The target is the ribosomal processing cysteine protease Prp.

Target sequence: MIAVSVRKDKITVSGHAGYAEAGKDIVCAGVTALTMSLVKSLNDLTDDKIEYEISPGRVDIHCGNLSEAGMLLVDSFFIGICLFAEEYPGHVRIE

Starting binder sequence: SSSSLSSSEKKQLLVAALQNALEDFDAMFDVAEKNNVKTEEEKKKLKEIKESFKKQLKALASSNGDPKKAHKNALKDLIKALAELIS

In silico complex, binder last:
């Protein structure tokens, strides 16, 4: 199960979807793609200062004091996560 | 440069974010394709899905409706289409 938490100053993505074997798990790959796409978009499309940390089975994004553009990009990420949770119930949950 | 975003600026941001997501999903599909033998028919369907999504992005950029709702619908269609192709 992947758990996604979106707080005002921190986004956390942790766990494993358990949908398929490693390397073939499209749910894990899709959530990872959305997470890294968010980091890329914040860096490319805003002047917001963010830090992120990657550890085994966990990504933390420190995103306090986002601009309006940054908050819109986080909303885009959250919409994508909600869609994964709807399509793959039991593999992705929102905390 | 700290003023509120216009509706046009919000649309441009959402289009750019969707383009980044498409690139990352395309990379994800390339990895899945390597691990799961795919037919020429499935590869053709992927091209059609990508072209349909690009048309949705163009429509979003010119839309008069709620840009967040249009964004959600476009992403939903992409995720569902990719999931059906891979499953």
């Amino acid at each position: 199960m992947i758990a996604v938490s979106v707080r005002k100053d921190k986004i956390t993505v942790s766990g494993h979807a358990g949908y398929a074997e490693a390397g073939k798990d499209i749910v894990c790959a899709g959530v990872t793609a959305l997470t890294m796409s968010l980091v890329k978009s914040l860096n490319d499309l805003t002047d917001d200062k963010i830090e992120y940390e990657i550890s085994p089975g966990r990504v933390d994004i420190h995103c306090g004091n986002l601009s309006e553009a940054g908050m819109l990009l986080v909303d885009s990420f959250f919409i994508g996560i909600c869609l994964f949770a709807e399509e793959y119930p039991g593999h992705v949950r929102i905390e | 440069s700290s003023s509120s975003l216009s509706s046009s600026e919000k649309k441009q941001l959402l289009v750019a974010a969707l383009q980044n997501a498409l690139e990352d999903f395309d990379a994800m599909f390339d990895v899945a394709e390597k691990n799961n033998v795919k037919t020429e028919e499935e590869k053709k369907k992927l091209k059609e899905i990508k072209e349909s999504f690009k048309k949705q992005l163009k429509a979003l950029a010119s839309s008069n409706g709620d840009p967040k709702k249009a964004h959600k619908n476009a992403l939903k269609d992409l995720i569902k289409a990719l999931a059906e192709l891979i499953s």

Every structure and binding outcome described here was computed, and none was measured.

## Variant 1: A16I/A83V

A16I/A83V reduced predicted binding, and the starting design was kept. In binder helix 1, I16 lay against target L45, as alanine had. In helix 3, V83 packed against target E87 and Y88, where alanine had only grazed Y88. The added contact does not explain the loss, and neither replacement can be blamed alone.

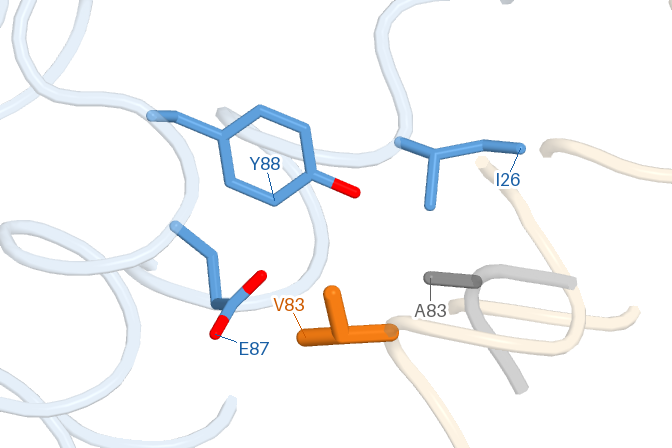
A83V beside target I26, E87 and Y88, with the old side chain gray, the new one orange and target residues blue. The close-ups each come from a single predicted structure, whose polar contacts are dashed; the discussion ignores those that don't recur across predictions.

## Variant 2: D24A

D24A improved predicted binding and was carried forward. Both side chains at this helix 1 position rested on target A33, so the gain probably came from removing a carboxylate from a nonpolar contact. It came despite the loss of a salt bridge between binder E23 and target K40.

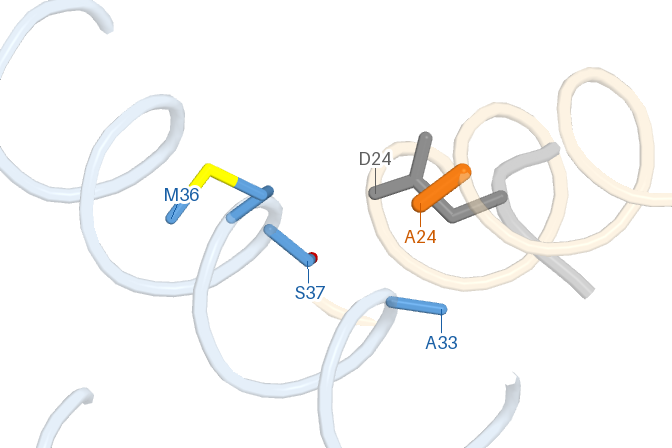
D24A with target A33, M36 and S37.

## Variant 3: A16E

A16E was predicted to be neutral and was not adopted. Glutamate packed against target L45 just as alanine had, suggesting that this contact leaves room for a charged tip to reach solvent.

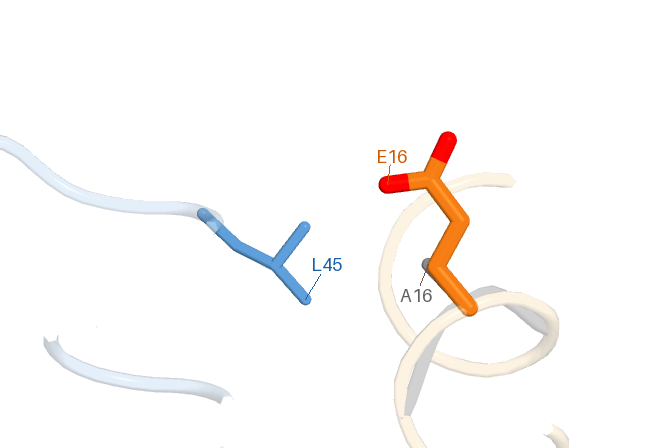
A16E next to target L45.

## Variant 4: L13K

With L13K, predicted binding was unchanged, so leucine stayed. This helix 1 residue had covered target L45, A69, L72 and L73. Lysine packed only against A69 but hydrogen-bonded to the L45 backbone, which may have offset the lost hydrophobic contact.

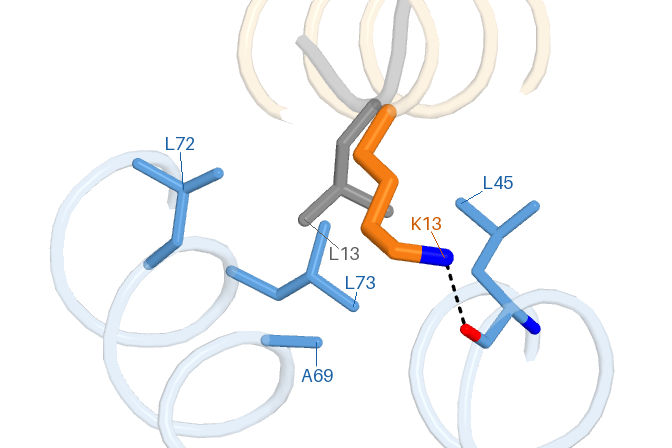
L13K among target L45, A69, L72 and L73.

## Variant 5: M28I/H71R

M28I/H71R was predicted to be harmful and was dropped. In helix 1, I28 kept methionine's contacts with target A29 and A33. In helix 3, R71 gained a salt bridge to target D75 and still touched S76, but lost histidine's hydrogen bond to S76 and its packing on I79. That trade may have been unfavorable, although the branched isoleucine could also have contributed.

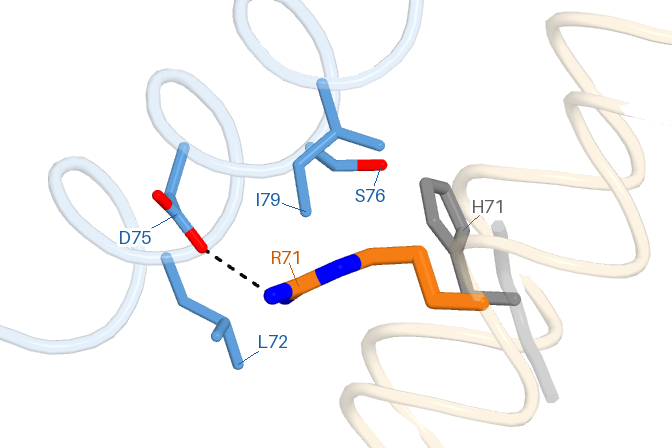
H71R with target L72, D75, S76 and I79.

## Variant 6: A17H/A21V

Predicted binding was stronger with A17H/A21V, which became the best design so far. In helix 1, the small A17 had scarcely reached the target. Histidine packed against target S37, S41 and L73 and hydrogen-bonded to S41 and S76. V21 only brushed target L34 and S37, losing alanine's backbone hydrogen bond to S37.

Further away, binder I79, A83 and I86 gained contacts with target G80, Y88 and Y19, respectively, while binder L14 left target L72. A histidine filling a partly polar gap is the likelier source of the gain, but it was not tested alone.

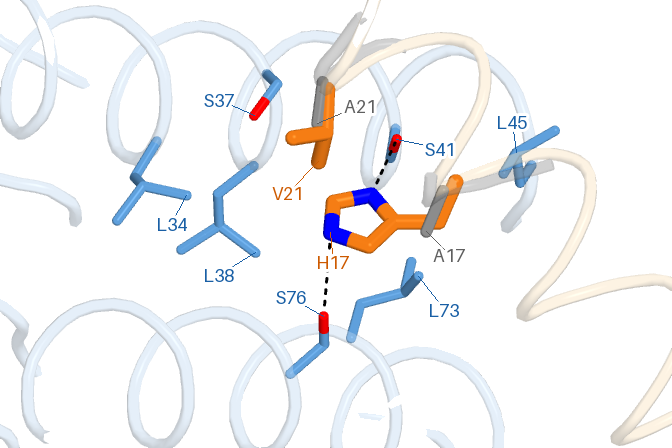
A17H/A21V with target L34, S37, L38, S41, L45, L73 and S76.

## Variant 7: A16R/K68A

A16R/K68A left predicted binding unchanged and was not kept. R16 maintained the contact with target L45, so position 16 had now accommodated either charge. In helix 3, A68 lost lysine's packing against target L72, a contact that appeared dispensable.

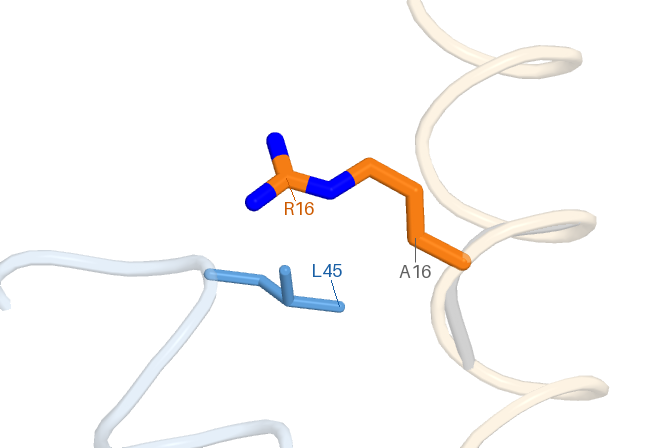
A16R beside target L45.

## Variant 8: L13A/F29K

L13A/F29K was predicted to be strongly deleterious and was discarded. A13 barely reached the target patch around L45, L72 and L73 that leucine had covered. At the other end of helix 1, K29 lost phenylalanine's packing against target I26. Removing hydrophobic contact at both ends plausibly explains the large loss, though the contributions cannot be separated.

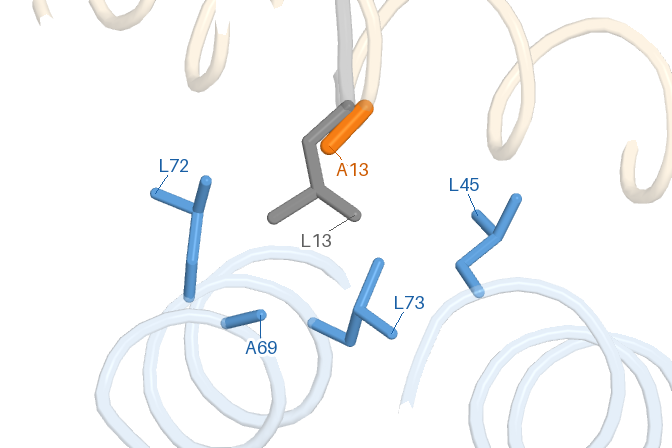
L13A facing target L45, A69, L72 and L73.

## Variant 9: V21Y

V21Y was predicted to be harmless, and valine was retained. Tyrosine reached further, packing against target A33 and L34 and hydrogen-bonding to the G30 backbone. However, binder H17 lost its hydrogen bond to target S76, F25 its contact with target L34, and K10 its salt bridge to target E68. These gains and losses may have cancelled.

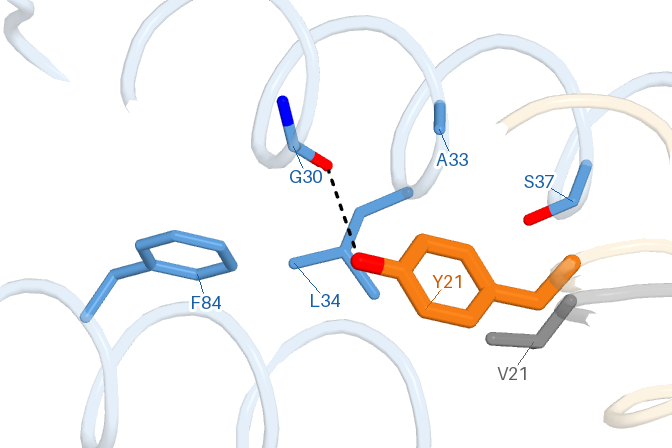
V21Y with target G30, A33, L34, S37 and F84.

## Variant 10: L13V

Predicted binding was unchanged by L13V, which was not adopted. Valine gave up target L45 and A69 but held L72 and L73, and binder L14 regained contact with L72. Together with the lysine result, this suggested that partial coverage of the patch was enough.

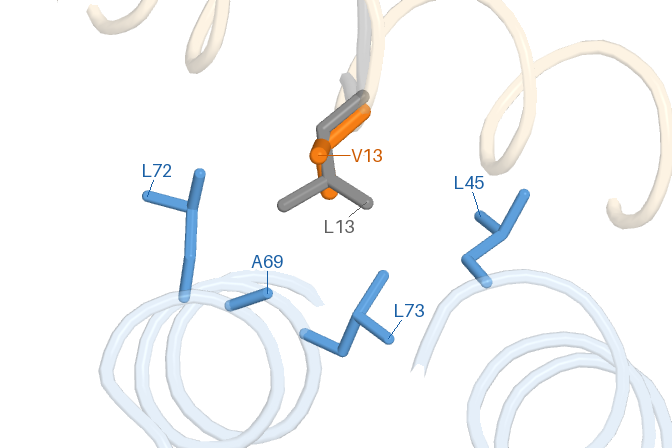
L13V against target L45, A69, L72 and L73.

## Variant 11: K10N

K10N was predicted to be neutral, so lysine remained. Asparagine at this helix 1 position kept the packing against target L72 but lost the salt bridge to E68. That ion pair apparently added little, as is common at a protein's surface.

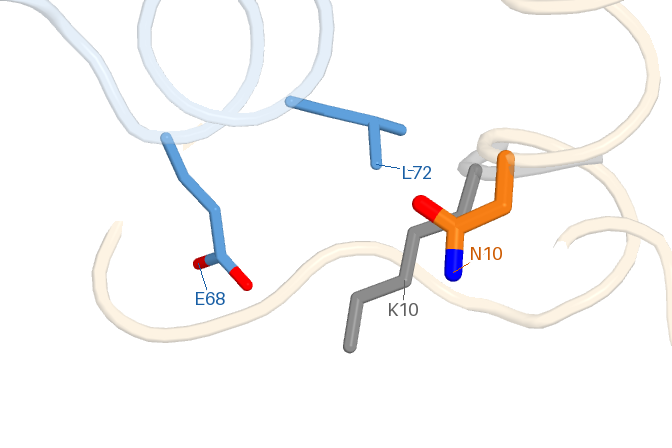
K10N near target E68 and L72.

## Variant 12: H71N

H71N made no difference to predicted binding and was set aside. Asparagine packed less than histidine but preserved the hydrogen bond to target S76, while binder H17 lost its own bond to that serine. A compact polar side chain seemed sufficient at 71.

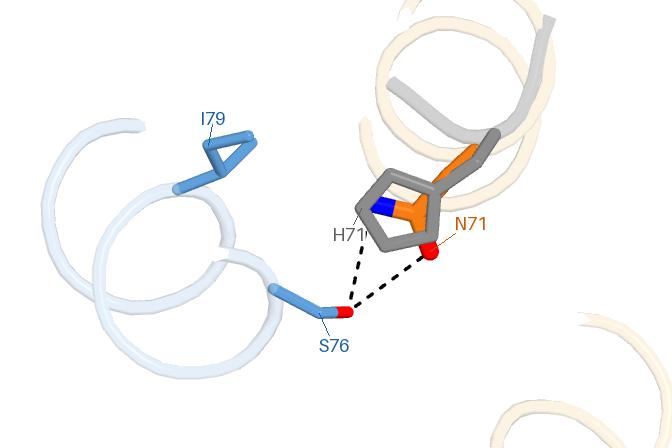
H71N with target S76 and I79.

## Variant 13: L75G

Predicted binding was much weaker with L75G, and leucine was kept. This helix 3 residue had only skimmed target S76, I79, G80 and L83, and glycine just grazed L83. Binder I79 and A83 also lost their contacts with target G80 and Y88. So large an effect from such light contact suggests a structural role, since glycine favors helices poorly and would leave a cavity.

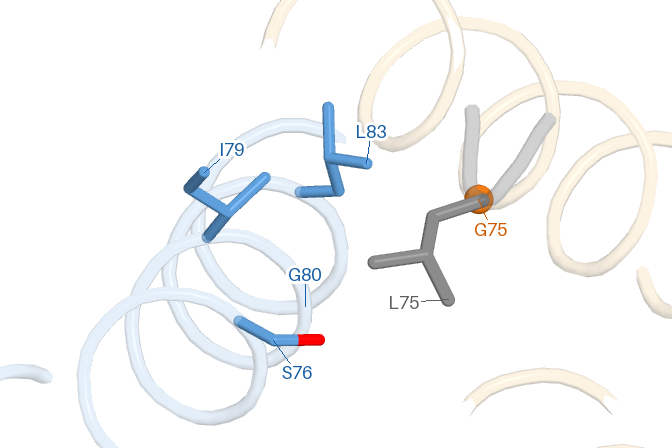
L75G opposite target S76, I79, G80 and L83.

## Variant 14: L14V

L14V reduced predicted binding and was rejected. Neither side chain at this helix 1 position touched the target consistently in this comparison. Yet binder I79, A83 and I86 lost contact with target G80, Y88 and Y19. The shorter, branched valine may have altered how the binder's helices packed, indirectly shifting helix 3.

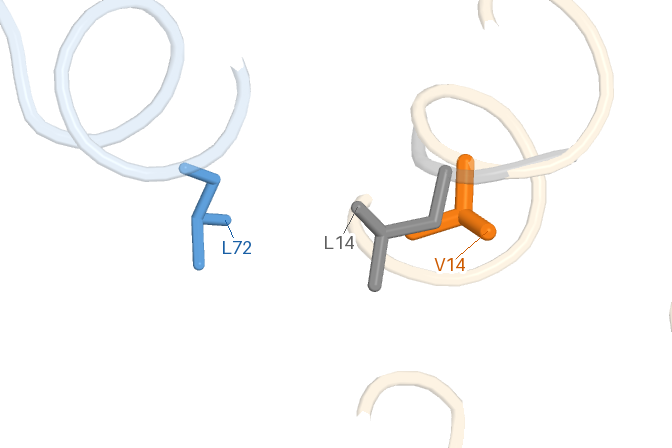
L14V near target L72.

## Variant 15: E23D/F25P

E23D/F25P was predicted to be deleterious and was not carried forward. D23 lost glutamate's faint contact with target K40. P25 lost all of phenylalanine's packing against target G30, A33, L34 and F84, and binder M28 came away from target A29. Proline is the more likely cause, as it removed an aromatic ring and probably distorted helix 1, but it was not tested separately.

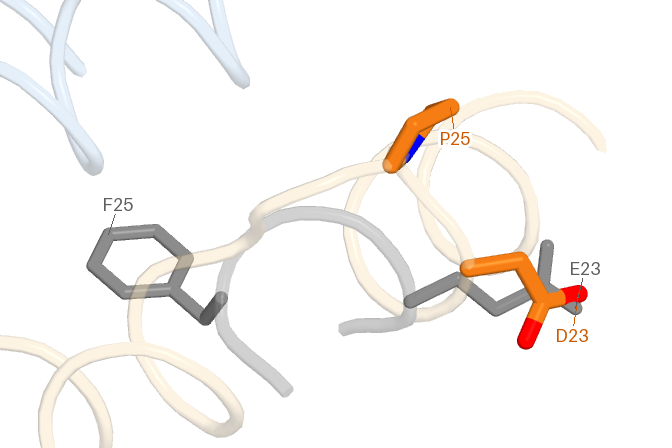
E23D/F25P, with the old binder laid onto the new pose and no target residue close enough to be drawn.

## Variant 16: M28F/F29E

With M28F/F29E, predicted binding was weaker, and both original residues stayed. F28 packed against target T32 instead of A29, while E29 lost the contact with target I26. Both variants that put a charge at 29 fared poorly, hinting that a hydrophobic residue belongs there, although each included another replacement.

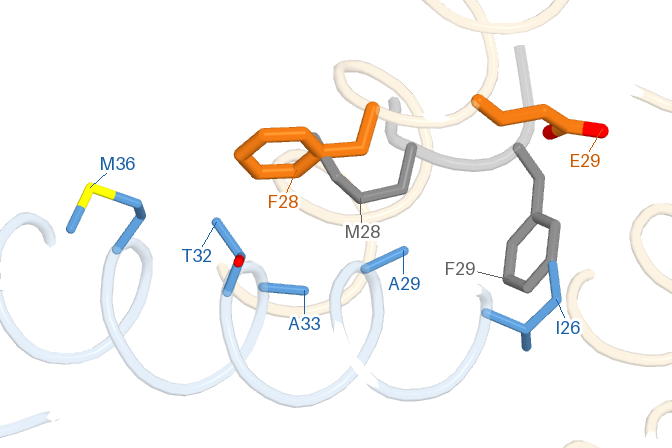
M28F/F29E with target I26, A29, T32, A33 and M36.

## Variant 17: L57I/A83S

L57I/A83S was predicted to be beneficial and became the best design so far. Position 57, in helix 2, made no stable target contact with either side chain. S83 kept alanine's packing against target Y88 and added both packing and a hydrogen bond with E87. Binder L14 also returned to target L72. A small hydroxyl may suit this polar edge better than the earlier valine, though an internal effect of I57 cannot be excluded.

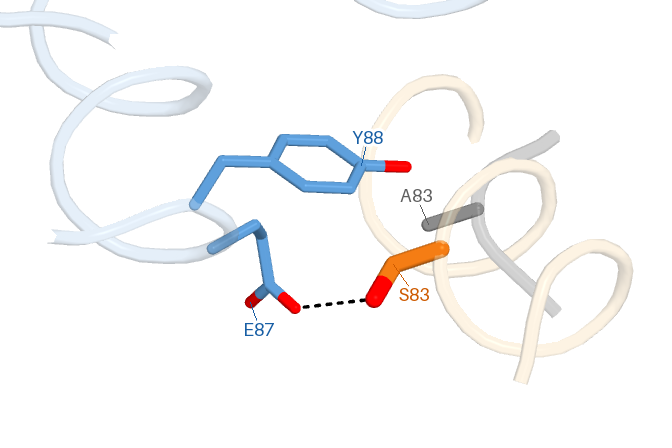
A83S beside target E87 and Y88.

## Variant 18: S3K/M28S

S3K/M28S left predicted binding unchanged and was not adopted. In the binder's N-terminal loop, K3 only brushed target E68, as serine had. S28 still packed against target A29 and added a hydrogen bond to its backbone, while binder F29 also reached A29. Methionine's bulk appeared unnecessary here.

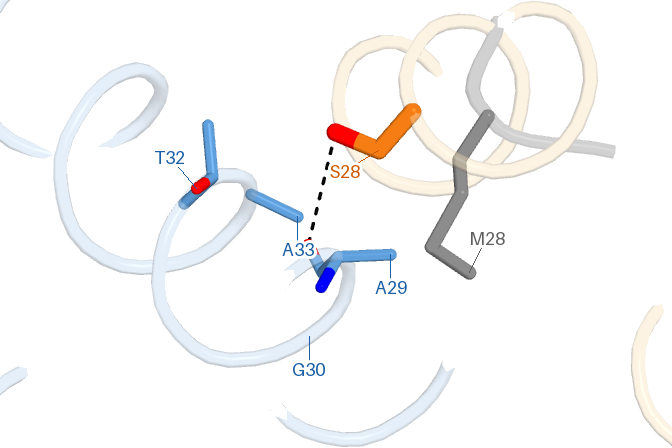
M28S with target A29, G30, T32 and A33.

## The final design and what the target wants

The best design overall came from variant 17 and carried A17H/A21V/D24A/L57I/A83S. Its predicted binding was much stronger than that of the starting design, and its interface was modelled with confidence.

Final binder sequence: SSSSLSSSEKKQLLVAHLQNVLEAFDAMFDVAEKNNVKTEEEKKKLKEIKESFKKQIKALASSNGDPKKAHKNALKDLIKALSELIS

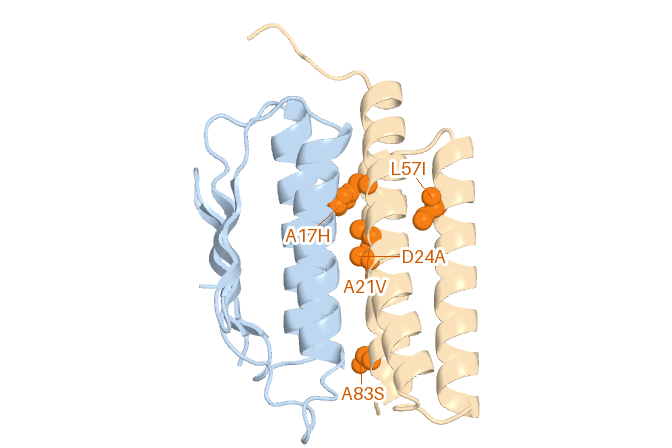
The final complex, with the target pale blue, the binder pale orange and side chains that differ from the start as orange spheres.

The predictions favor a mostly nonpolar face on binder helices 1 and 3, with hydrogen bonds placed where the target offers partners. In helix 1, that means leucine, valine or lysine at 13 beside the target's L45/A69/L72/L73 patch, alanine at 24 against target A33, and phenylalanine at 25 over target G30, A33, L34 and F84. In helix 3, binder I79 covers target G80, L83 and F84, and I86 meets target Y19 and I26, though neither was varied.

The favored polar residues on the binder are histidine at 17 for target S41 and S76, histidine or asparagine at 71 for target S76, and serine at 83 for target E87. The evidence for 17 and 83 comes from paired replacements. Binder positions 10, 16, 21 and 68 appear tolerant, and salt bridges seem to offer little.

The predictions argue against aspartate at 24 and against replacing L14 with valine or L75 with glycine, as both leucines probably support the binder's fold. Less certainly, they also disfavor proline at 25, a charge at 29 and alanine at 13.